# Side-chain swaps in an antibody Fv against a bacterial RidA family protein

Target, a bacterial RidA family protein: MPPSLGDSSASAYSHGVRVGDMLFLAGHTGTAENEPTNFDTQARRAFAQLEAVLKTAGGSLNDIVTMTVFITDVRLGPEFLKIRKEILGRDFPASALIGVSRLMPVDGLLEIQAIAVLPCRDTATR

Starting Fv, numbered sequentially along each chain: VH: QVQLVESGGGVVRPGRSLRLSCAASGFTFSDYDMNWVRQAPGKGLEWVAYISYDGSDKYYRDSVKGRFTISRDDSKNTLYLQMNSLRTEDTAVYYCARDLHPGFSSSAGFGDFYVWGLGTTVTVSS VL: DIVMTQSPLSLSVTPGEPASISCRSSQSDPEVEPIIPRDWYLQKPGHSPQLLIYLSILRASGVPDRFSGSGSGTEYTLKISRVEAEDVGVYYCMQGSQNSITFGQGTKLEIK

Here is the predicted structure of the unmutated complex.
């Protein structure tokens, strides 16, 4: 029996799923054990987490084509946009920035979910 | 302070049972997935069992399926491993281990073991 | 089960010199492929394991920046830029996938 996708934990999902050239990235909050809770730190770590998953799949942050950003305080939206511009630099994704009441991590201030189109893995020998 | 303390190890004959306990303190136990990992004398680490934060999912290494049962009692902040039909190859130090984040910090999966107990020794011999 | 193979199994390093440990898993090319990052753990003599690297490249809190992780696909590497006496122990790579967790067999690091 093949194992089911995302069947490895109570959360029942993966860090990312590759289907052909597309990578469907899970939401990442940038929270971490023993790390300070503030918006700038979480935003930067969320991008670092997304980048880690992308690099594991052979891609980079610039391969993100769309991004949905969940934020618990929309007044921090301008700060998020500044951080994202700094980190991505160019070729910005399609985007929504959405205010939410709470995130699953109790101290989570934002969460970023994305879809990327990866470089071709190899010639088509499938 | 965040702490895991195992107990219940001992010397038993093959075919007997033991129940290991892991007492958790310093964090909200009910928010975290939990694991048992063992290490036979002079050998490497070997994952044994997983239980989700709400107890709804449990996974076992193949060699212990049907013999071992992982469980948790959140009212006592305690993780358990019921070990039945013990074999000499089950001889090991048994560690309990906590995941890195409750649910969504690294967003998915299991195996980010930030907090480990000190271990309890199980010896199965005639 | 996924098999994780570490290389080398043993390392003897002069203090101050670099060290590198590799971890390989079974190769796969499915149409739907979960991304499965790697963790690295250190077990110092007489101690419980401690997390060093998660999500293949991110250092756990309190881990010195001389430790770095890299890799993609089936091959992953832990590097120590300058080995210190406190780095002695056994290093394990690990992944959680397909309703199980698998550790590599371990790499023992010693000081010359």
């Amino acid at each position: 029996m093949p194992p089911s996708l995302g069947d490895s934990s109570a959360s029942a999902y993966s860090h990312g799923v590759r289907v052909g050239d597309m990578l469907f990235l899970a939401g990442h909050t940038g929270t971490a054990e023993n790390e300070p809770t503030n918006f700038d730190t979480q935003a930067r770590r969320a991008f670092a987490q997304l980048e880690a998953v992308l690099k594991t799949a052979g891609g980079s942050l610039n391969d993100i084509v769309t991004m949905t950003v969940f934020i618990t305080d929309v007044r921090l939206g301008p700060e998020f946009l500044k951080i994202r511009k700094e980190i991505l630099g160019r070729d910005f994704p399609a985007s929504a920035l959405i205010g939410v009441s709470r995130l699953m991590p109790v101290d989570g201030l934002l969460e970023i979910q994305a879809i990327a189109v990866l470089p071709c893995r190899d010639t088509a020998t499938r | 302070q965040v702490q895991l303390v195992e107990s219940g190890g001992g010397v038993v004959r093959p075919g007997r049972s033991l129940r290991l306990s892991c007492a958790a303190s310093g964090f909200t136990f009910s928010d975290y997935d939990m694991n048992w990992v063992r290490q036979a004398p002079g050998k490497g680490l070997e994952w044994v069992a997983y239980i989700s934060y709400d107890g709804s999912d449990k996974y076992y290494r193949d060699s212990v399926k049907g013999r071992f049962t992982i469980s948790r009692d959140d009212s006592k902040n305690t993780l358990y491993l019921q070990m039945n039909s013990l074999r000499t190859e089950d001889t090991a130090v048994y560690y309990c281990a906590r995941d890195l984040h409750p649910g969504f910090s690294s967003s998915a999966g299991f195996g980010d073991f930030y907090v480990w107990g000190l271990g309890t020794t199980v010896t199965v011999s005639s | 089960d996924i098999v994780m193979t570490q290389s080398p199994l043993s390392l003897s390093v002069t203090p101050g010199e670099p060290a590198s440990i590799s971890c390989r898993s079974s190769q796969s090319d499915p149409e739907v492929e979960p991304i499965i990052p790697r963790d690295w753990y250190l077990q110092k003599p007489g101690h419980s394991p401690q997390l060093l690297i998660y999500l293949s490249i991110l250092r756990a809190s309190g881990v010195p920046d001389r430790f770095s992780g890299s890799g993609s696909g089936t091959e992953y590497t832990l590097k120590i830029s300058r080995v210190e006496a406190e780095d002695v122990g056994v290093y394990y790579c690990m992944q959680g996938s397909q309703n199980s967790i698998t550790f590599g067999q371990g790499t023992k690091l010693e000081i010359k």

Every structure and binding effect described here was computed by a prediction model, and none was measured.

## Variant 1: light-chain I36G

Light-chain I36G, in CDR-L1, scored below the starting design, which remained the baseline. I36 had only grazed target T56, yet with glycine the model could not place the Fv reliably. So faint a contact hardly explained the drop. Glycine may instead have loosened the loop, which also carried the contacting residues I35 and P37.

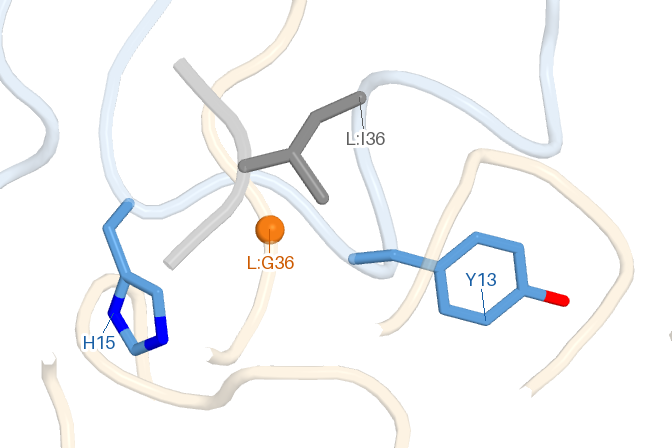
Light-chain I36G near target Y13 and H15, with the old side chain in gray, the new residue in orange and target residues in blue. These views use one predicted model apiece and draw its polar contacts as dashes; only those that persist from model to model count as bonds in the text.

## Variant 2: light-chain E33V

Predicted affinity was far lower with light-chain E33V. This CDR-L1 glutamate had formed a backbone-to-backbone hydrogen bond with target R18, on a strand, and a salt bridge with target R121. The variant gave no dependable binding mode. Valine cannot pair with an arginine's charge, and its branching may also have disturbed the backbone pairing.

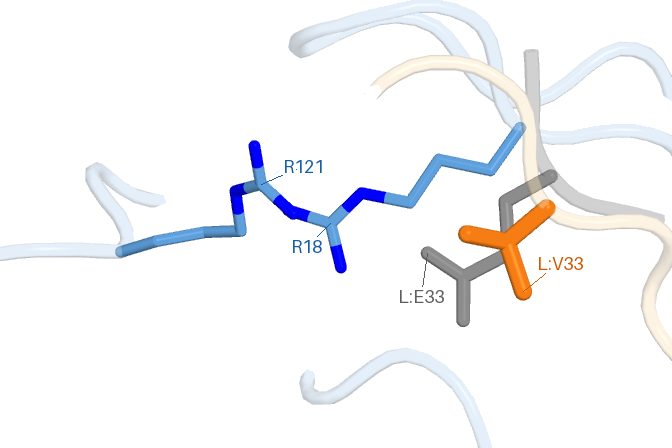
Light-chain E33V with target R18 and R121.

## Variant 3: light-chain P37A

Light-chain P37A made a much poorer predicted binder. P37 had rested against target H15, and the alanine variant's placement was uncertain. Proline both offers a nonpolar ring and restricts the backbone, so the swap plausibly cost CDR-L1 some shape as well as some packing.

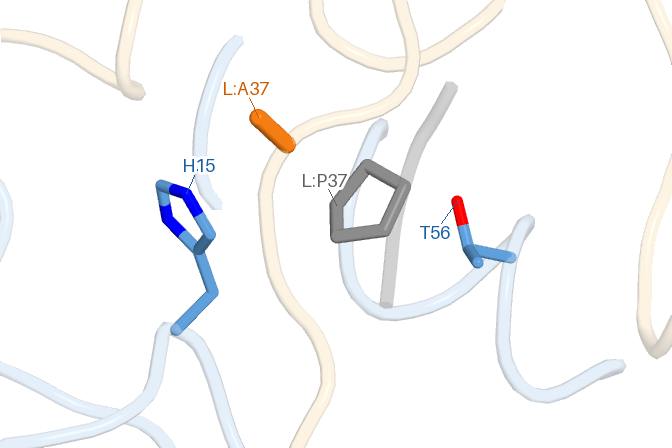
Light-chain P37A, overlaid on the baseline pose, with target H15 and T56.

## Variant 4: heavy-chain A108G

Heavy-chain A108G, in CDR-H3, scored about level with the baseline and was not kept. Alanine had brushed target Y13 and H15, while glycine brushed these along with S11 and S14. Neither packed firmly against this target loop, which suggested that the methyl group contributed little.

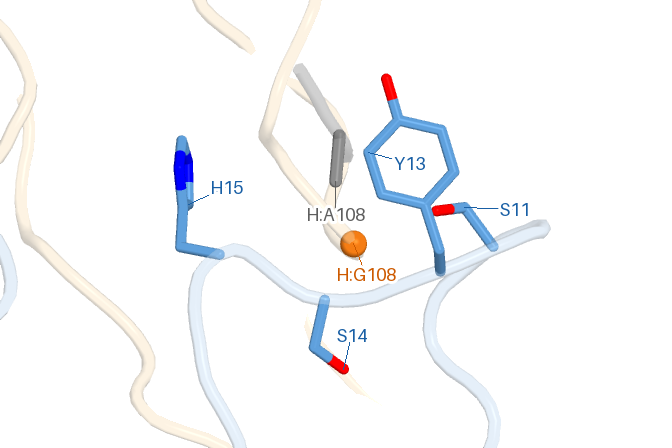
Heavy-chain A108G, with the old binder overlaid on the new pose, beside target S11, Y13, S14 and H15.

## Variant 5: light-chain L55D

Light-chain L55D was predicted to diminish binding sharply. From CDR-L2, L55 had spanned target H15 and the helix residues Q49 and A52. No trustworthy complex emerged with aspartate. A short, charged side chain probably could not fill the leucine's space, and it would be costly to withdraw from water there.

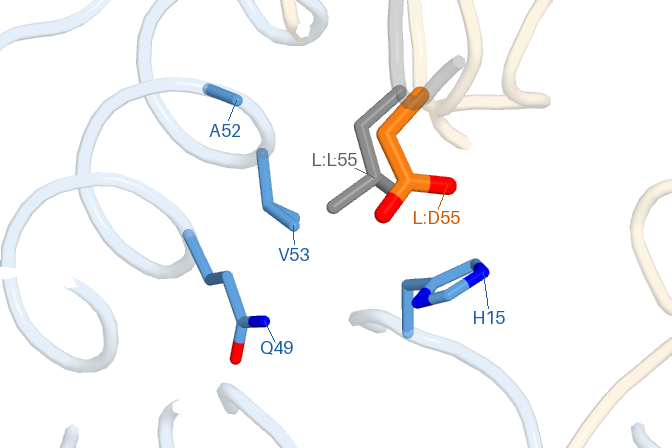
Light-chain L55D, overlaid on the baseline pose, with target H15, Q49, A52 and V53.

## Variant 6: light-chain L58Y

Light-chain L58Y scored far below the baseline. L58, also in CDR-L2, had lain along target A48, Q49 and A52, and the model settled on no clear arrangement with tyrosine. The two alanines make a shallow nonpolar patch on the helix, which may fit leucine more easily than a long, rigid ring.

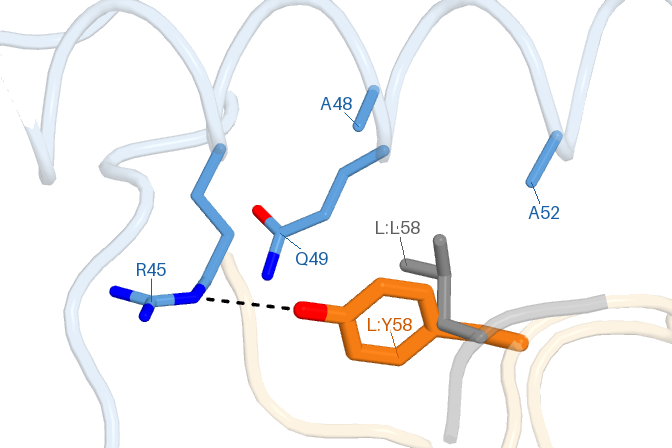
Light-chain L58Y with target R45, A48, Q49 and A52.

## Variant 7: light-chain L58K

Light-chain L58K was a poorer predicted binder than the baseline, still the starting design. Where leucine had covered target A48, Q49 and A52, lysine's contacts were too uncertain to assign. The drop was smaller than with tyrosine, perhaps because lysine can bend away, although its charge would suit the alanine patch poorly.

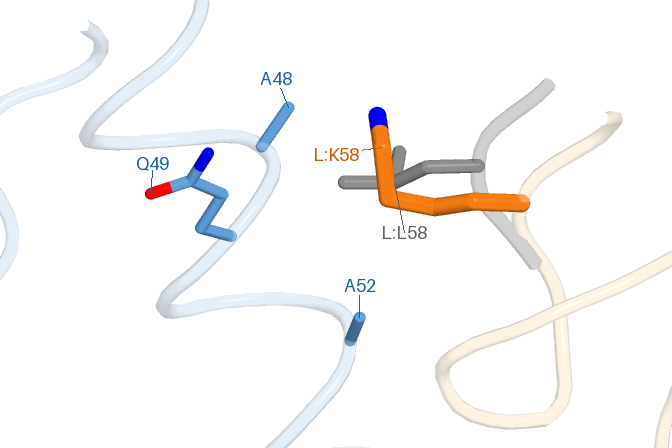
Light-chain L58K with target A48, Q49 and A52.

## Variant 8: light-chain I57S

Light-chain I57S was predicted to boost binding and became the baseline. Isoleucine at this CDR-L2 position had packed against target A52, whereas serine only skimmed it. Elsewhere, light-chain E31 gained a backbone-to-backbone hydrogen bond with target G20. Since direct contact decreased, the benefit was probably indirect: a small polar residue may have let the light-chain loops settle more comfortably.

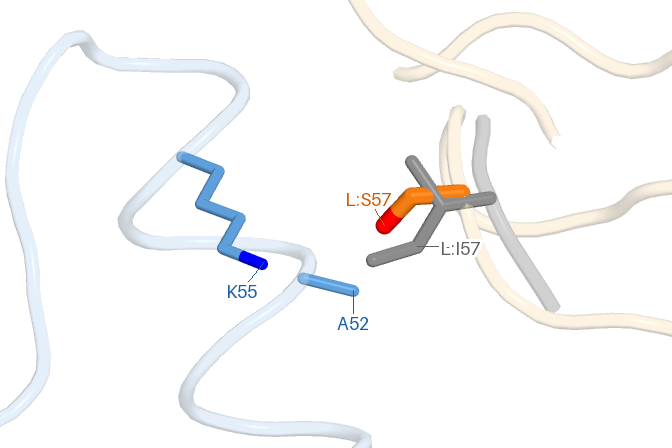
Light-chain I57S with target A52 and K55.

## Variant 9: light-chain I36G

On the I57S baseline, light-chain I36G lowered predicted affinity and was set aside. A faint contact with target T56 gave way to a faint one with H15, and the Fv shifted. Light-chain I35 gained a backbone hydrogen bond with target H15 but lost its packing against L23 and A57, while light-chain P37 came off H15.

Heavy-chain S106 gained a hydrogen bond to target E111, and light-chain L55 reached target V53, but these additions did not compensate. Both glycine variants were consistent with I36 holding its neighbors in position.

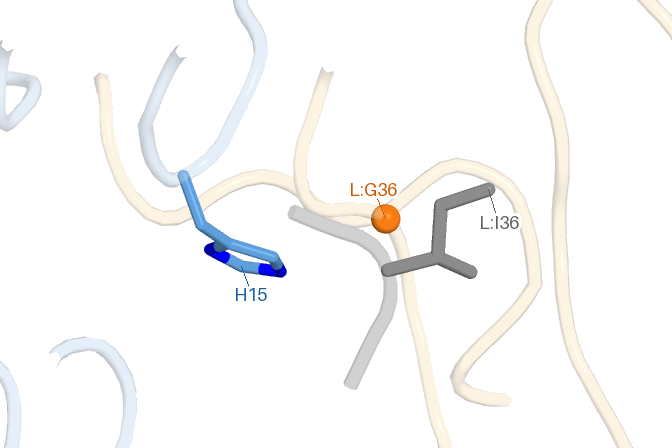
Light-chain I36G with target H15.

## Variant 10: light-chain I35R

With light-chain I35R, predicted affinity was much lower. I35 had paired its backbone with target G16 and nestled among G16, L23, V53, T56 and A57, where strands meet the helix. The arginine variant could not be positioned with confidence. This largely nonpolar pocket likely had neither the room nor a countercharge for a long, positive side chain.

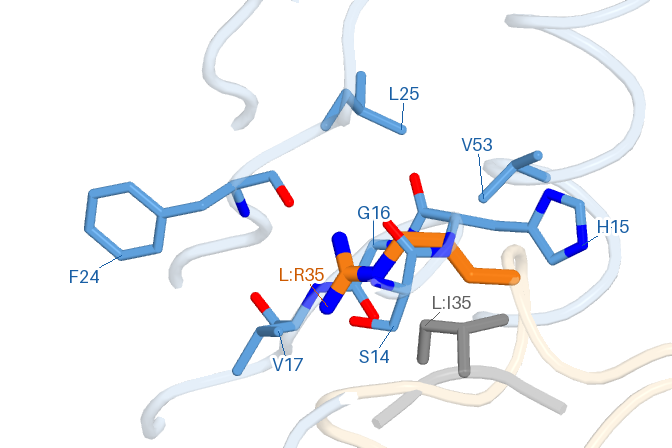
Light-chain I35R, overlaid on the baseline pose, with target S14, H15, G16, V17, F24, L25 and V53.

## Variant 11: light-chain E33D

Light-chain E33D scored below the baseline. Aspartate preserved both the backbone hydrogen bond with target R18 and the salt bridge with R121, and it added packing against R18. However, the Fv moved, and light-chain E31 lost its backbone bond with target G20. Maintaining the salt bridge with a shorter side chain may have pulled the loop out of its preferred position.

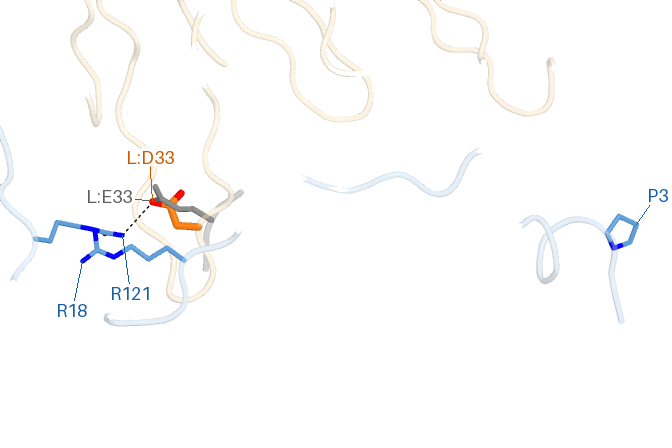
Light-chain E33D with target P3, R18 and R121.

## Variant 12: heavy-chain R98H

Heavy-chain R98H was predicted to diminish binding. R98, at the base of CDR-H3, had formed a salt bridge with target E33, while histidine made no lasting target contact. Light-chain P37 picked up target T56, but the bond between light-chain E31 and target G20 disappeared. Histidine is shorter than arginine and mostly neutral, so the missing charge pair was the likeliest cause.

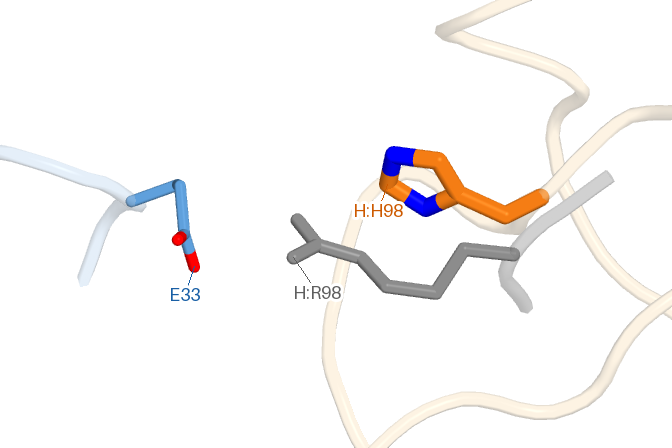
Heavy-chain R98H with target E33.

## Variant 13: light-chain P34V

Light-chain P34V gave a better predicted binder and joined I57S in the baseline. Proline had lightly touched target S4, L5, S14, G16 and V17, and valine kept only glancing contact with S14 and G16. Farther away, heavy-chain F110 gained packing against target S11, and light-chain S61 formed a hydrogen bond to the backbone of target N34. Light-chain I35 lost its packing with target V53.

Valine's own contacts did not explain the gain. Releasing proline's backbone constraint may have allowed a better fit across the interface.

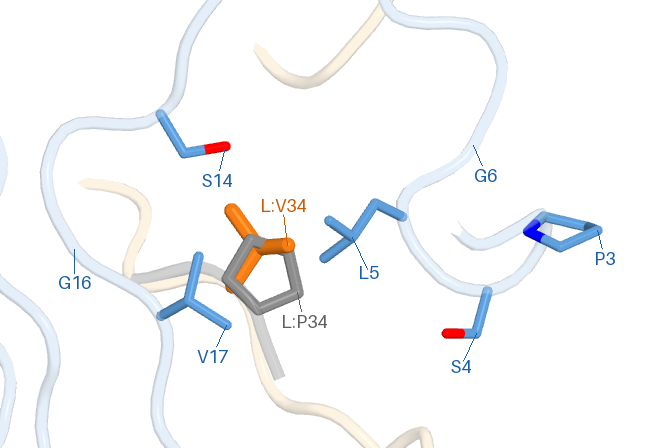
Light-chain P34V with target P3, S4, L5, G6, S14, G16 and V17.

## Variant 14: light-chain R38Y

Light-chain R38Y scored below the I57S/P34V baseline. Neither residue at this CDR-L1 position made a sustained contact with the target. Heavy-chain F110 traded target H15 for A10. In the framework, light-chain Y76 gained a hydrogen bond to the backbone of target T56, while light-chain S72 lost its packing there. These scattered changes offered no clear explanation, though R38 may have helped support the binding loops from within the Fv.

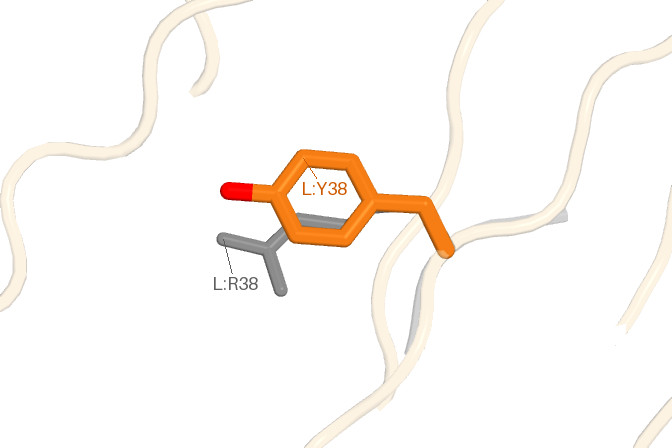
Light-chain R38Y, with no target residue near enough to be drawn.

## Variant 15: light-chain L58Y

Added to I57S/P34V, light-chain L58Y lowered predicted affinity and was not retained. Tyrosine kept leucine's packing with target A48 and Q49 but lost A52. Light-chain Y54 gained a hydrogen bond to target Q49, while heavy-chain F110 left target S11 and light-chain S61 lost its bond to target N34. The penalty was milder than in variant 6, but again suggested that the ring fitted the helix less well than leucine.

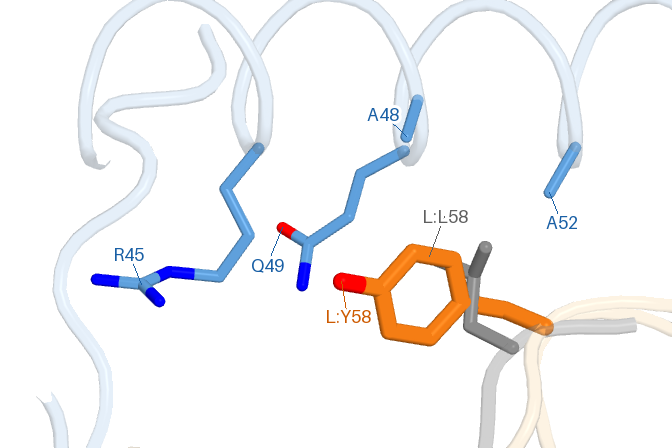
Light-chain L58Y beside target R45, A48, Q49 and A52.

## Final design and the target's preferences

The best design carried light-chain P34V/I57S and scored far above the start, with moderate confidence in its predicted interface.

Final sequence: VH: QVQLVESGGGVVRPGRSLRLSCAASGFTFSDYDMNWVRQAPGKGLEWVAYISYDGSDKYYRDSVKGRFTISRDDSKNTLYLQMNSLRTEDTAVYYCARDLHPGFSSSAGFGDFYVWGLGTTVTVSS VL: DIVMTQSPLSLSVTPGEPASISCRSSQSDPEVEVIIPRDWYLQKPGHSPQLLIYLSSLRASGVPDRFSGSGSGTEYTLKISRVEAEDVGVYYCMQGSQNSITFGQGTKLEIK

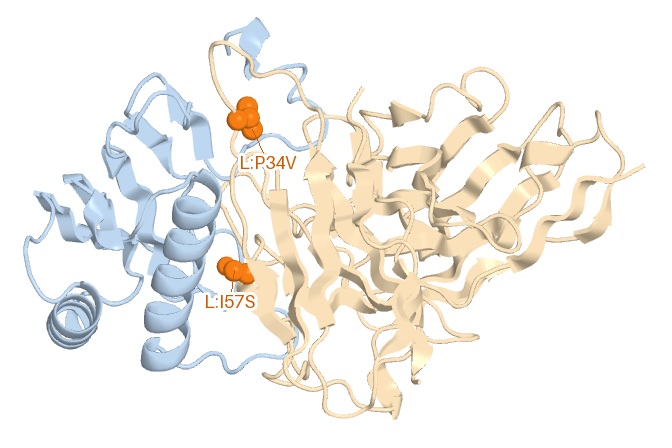
The whole final complex, with the target in pale blue, the binder in pale orange and the side chains of light-chain V34 and S57 as orange spheres.

The predictions favored an interface carried mainly by CDR-L1 and CDR-L2. Light-chain I35 supplied a branched nonpolar side chain against target G16, L23, T56 and A57, and light-chain P37 lay against target H15 and T56. Leucines at light-chain 55 and 58 covered the target helix around Q49 and A52. Light-chain E33 and I35 paired their backbones with target R18 and G16. Glutamate was preferred over valine or aspartate at light-chain 33, although its salt bridge to target R121 was not among the final contacts. Heavy-chain R98 provided a long, positive partner for target E33.

Beside these anchors, the predictions favored serine over isoleucine at light-chain 57 and valine over proline at light-chain 34, while heavy-chain 108 accepted either alanine or glycine. They disfavored charge at light-chain 35, 55 and 58, tyrosine at 38 and 58, and the added flexibility of glycine at 36 or alanine at 37.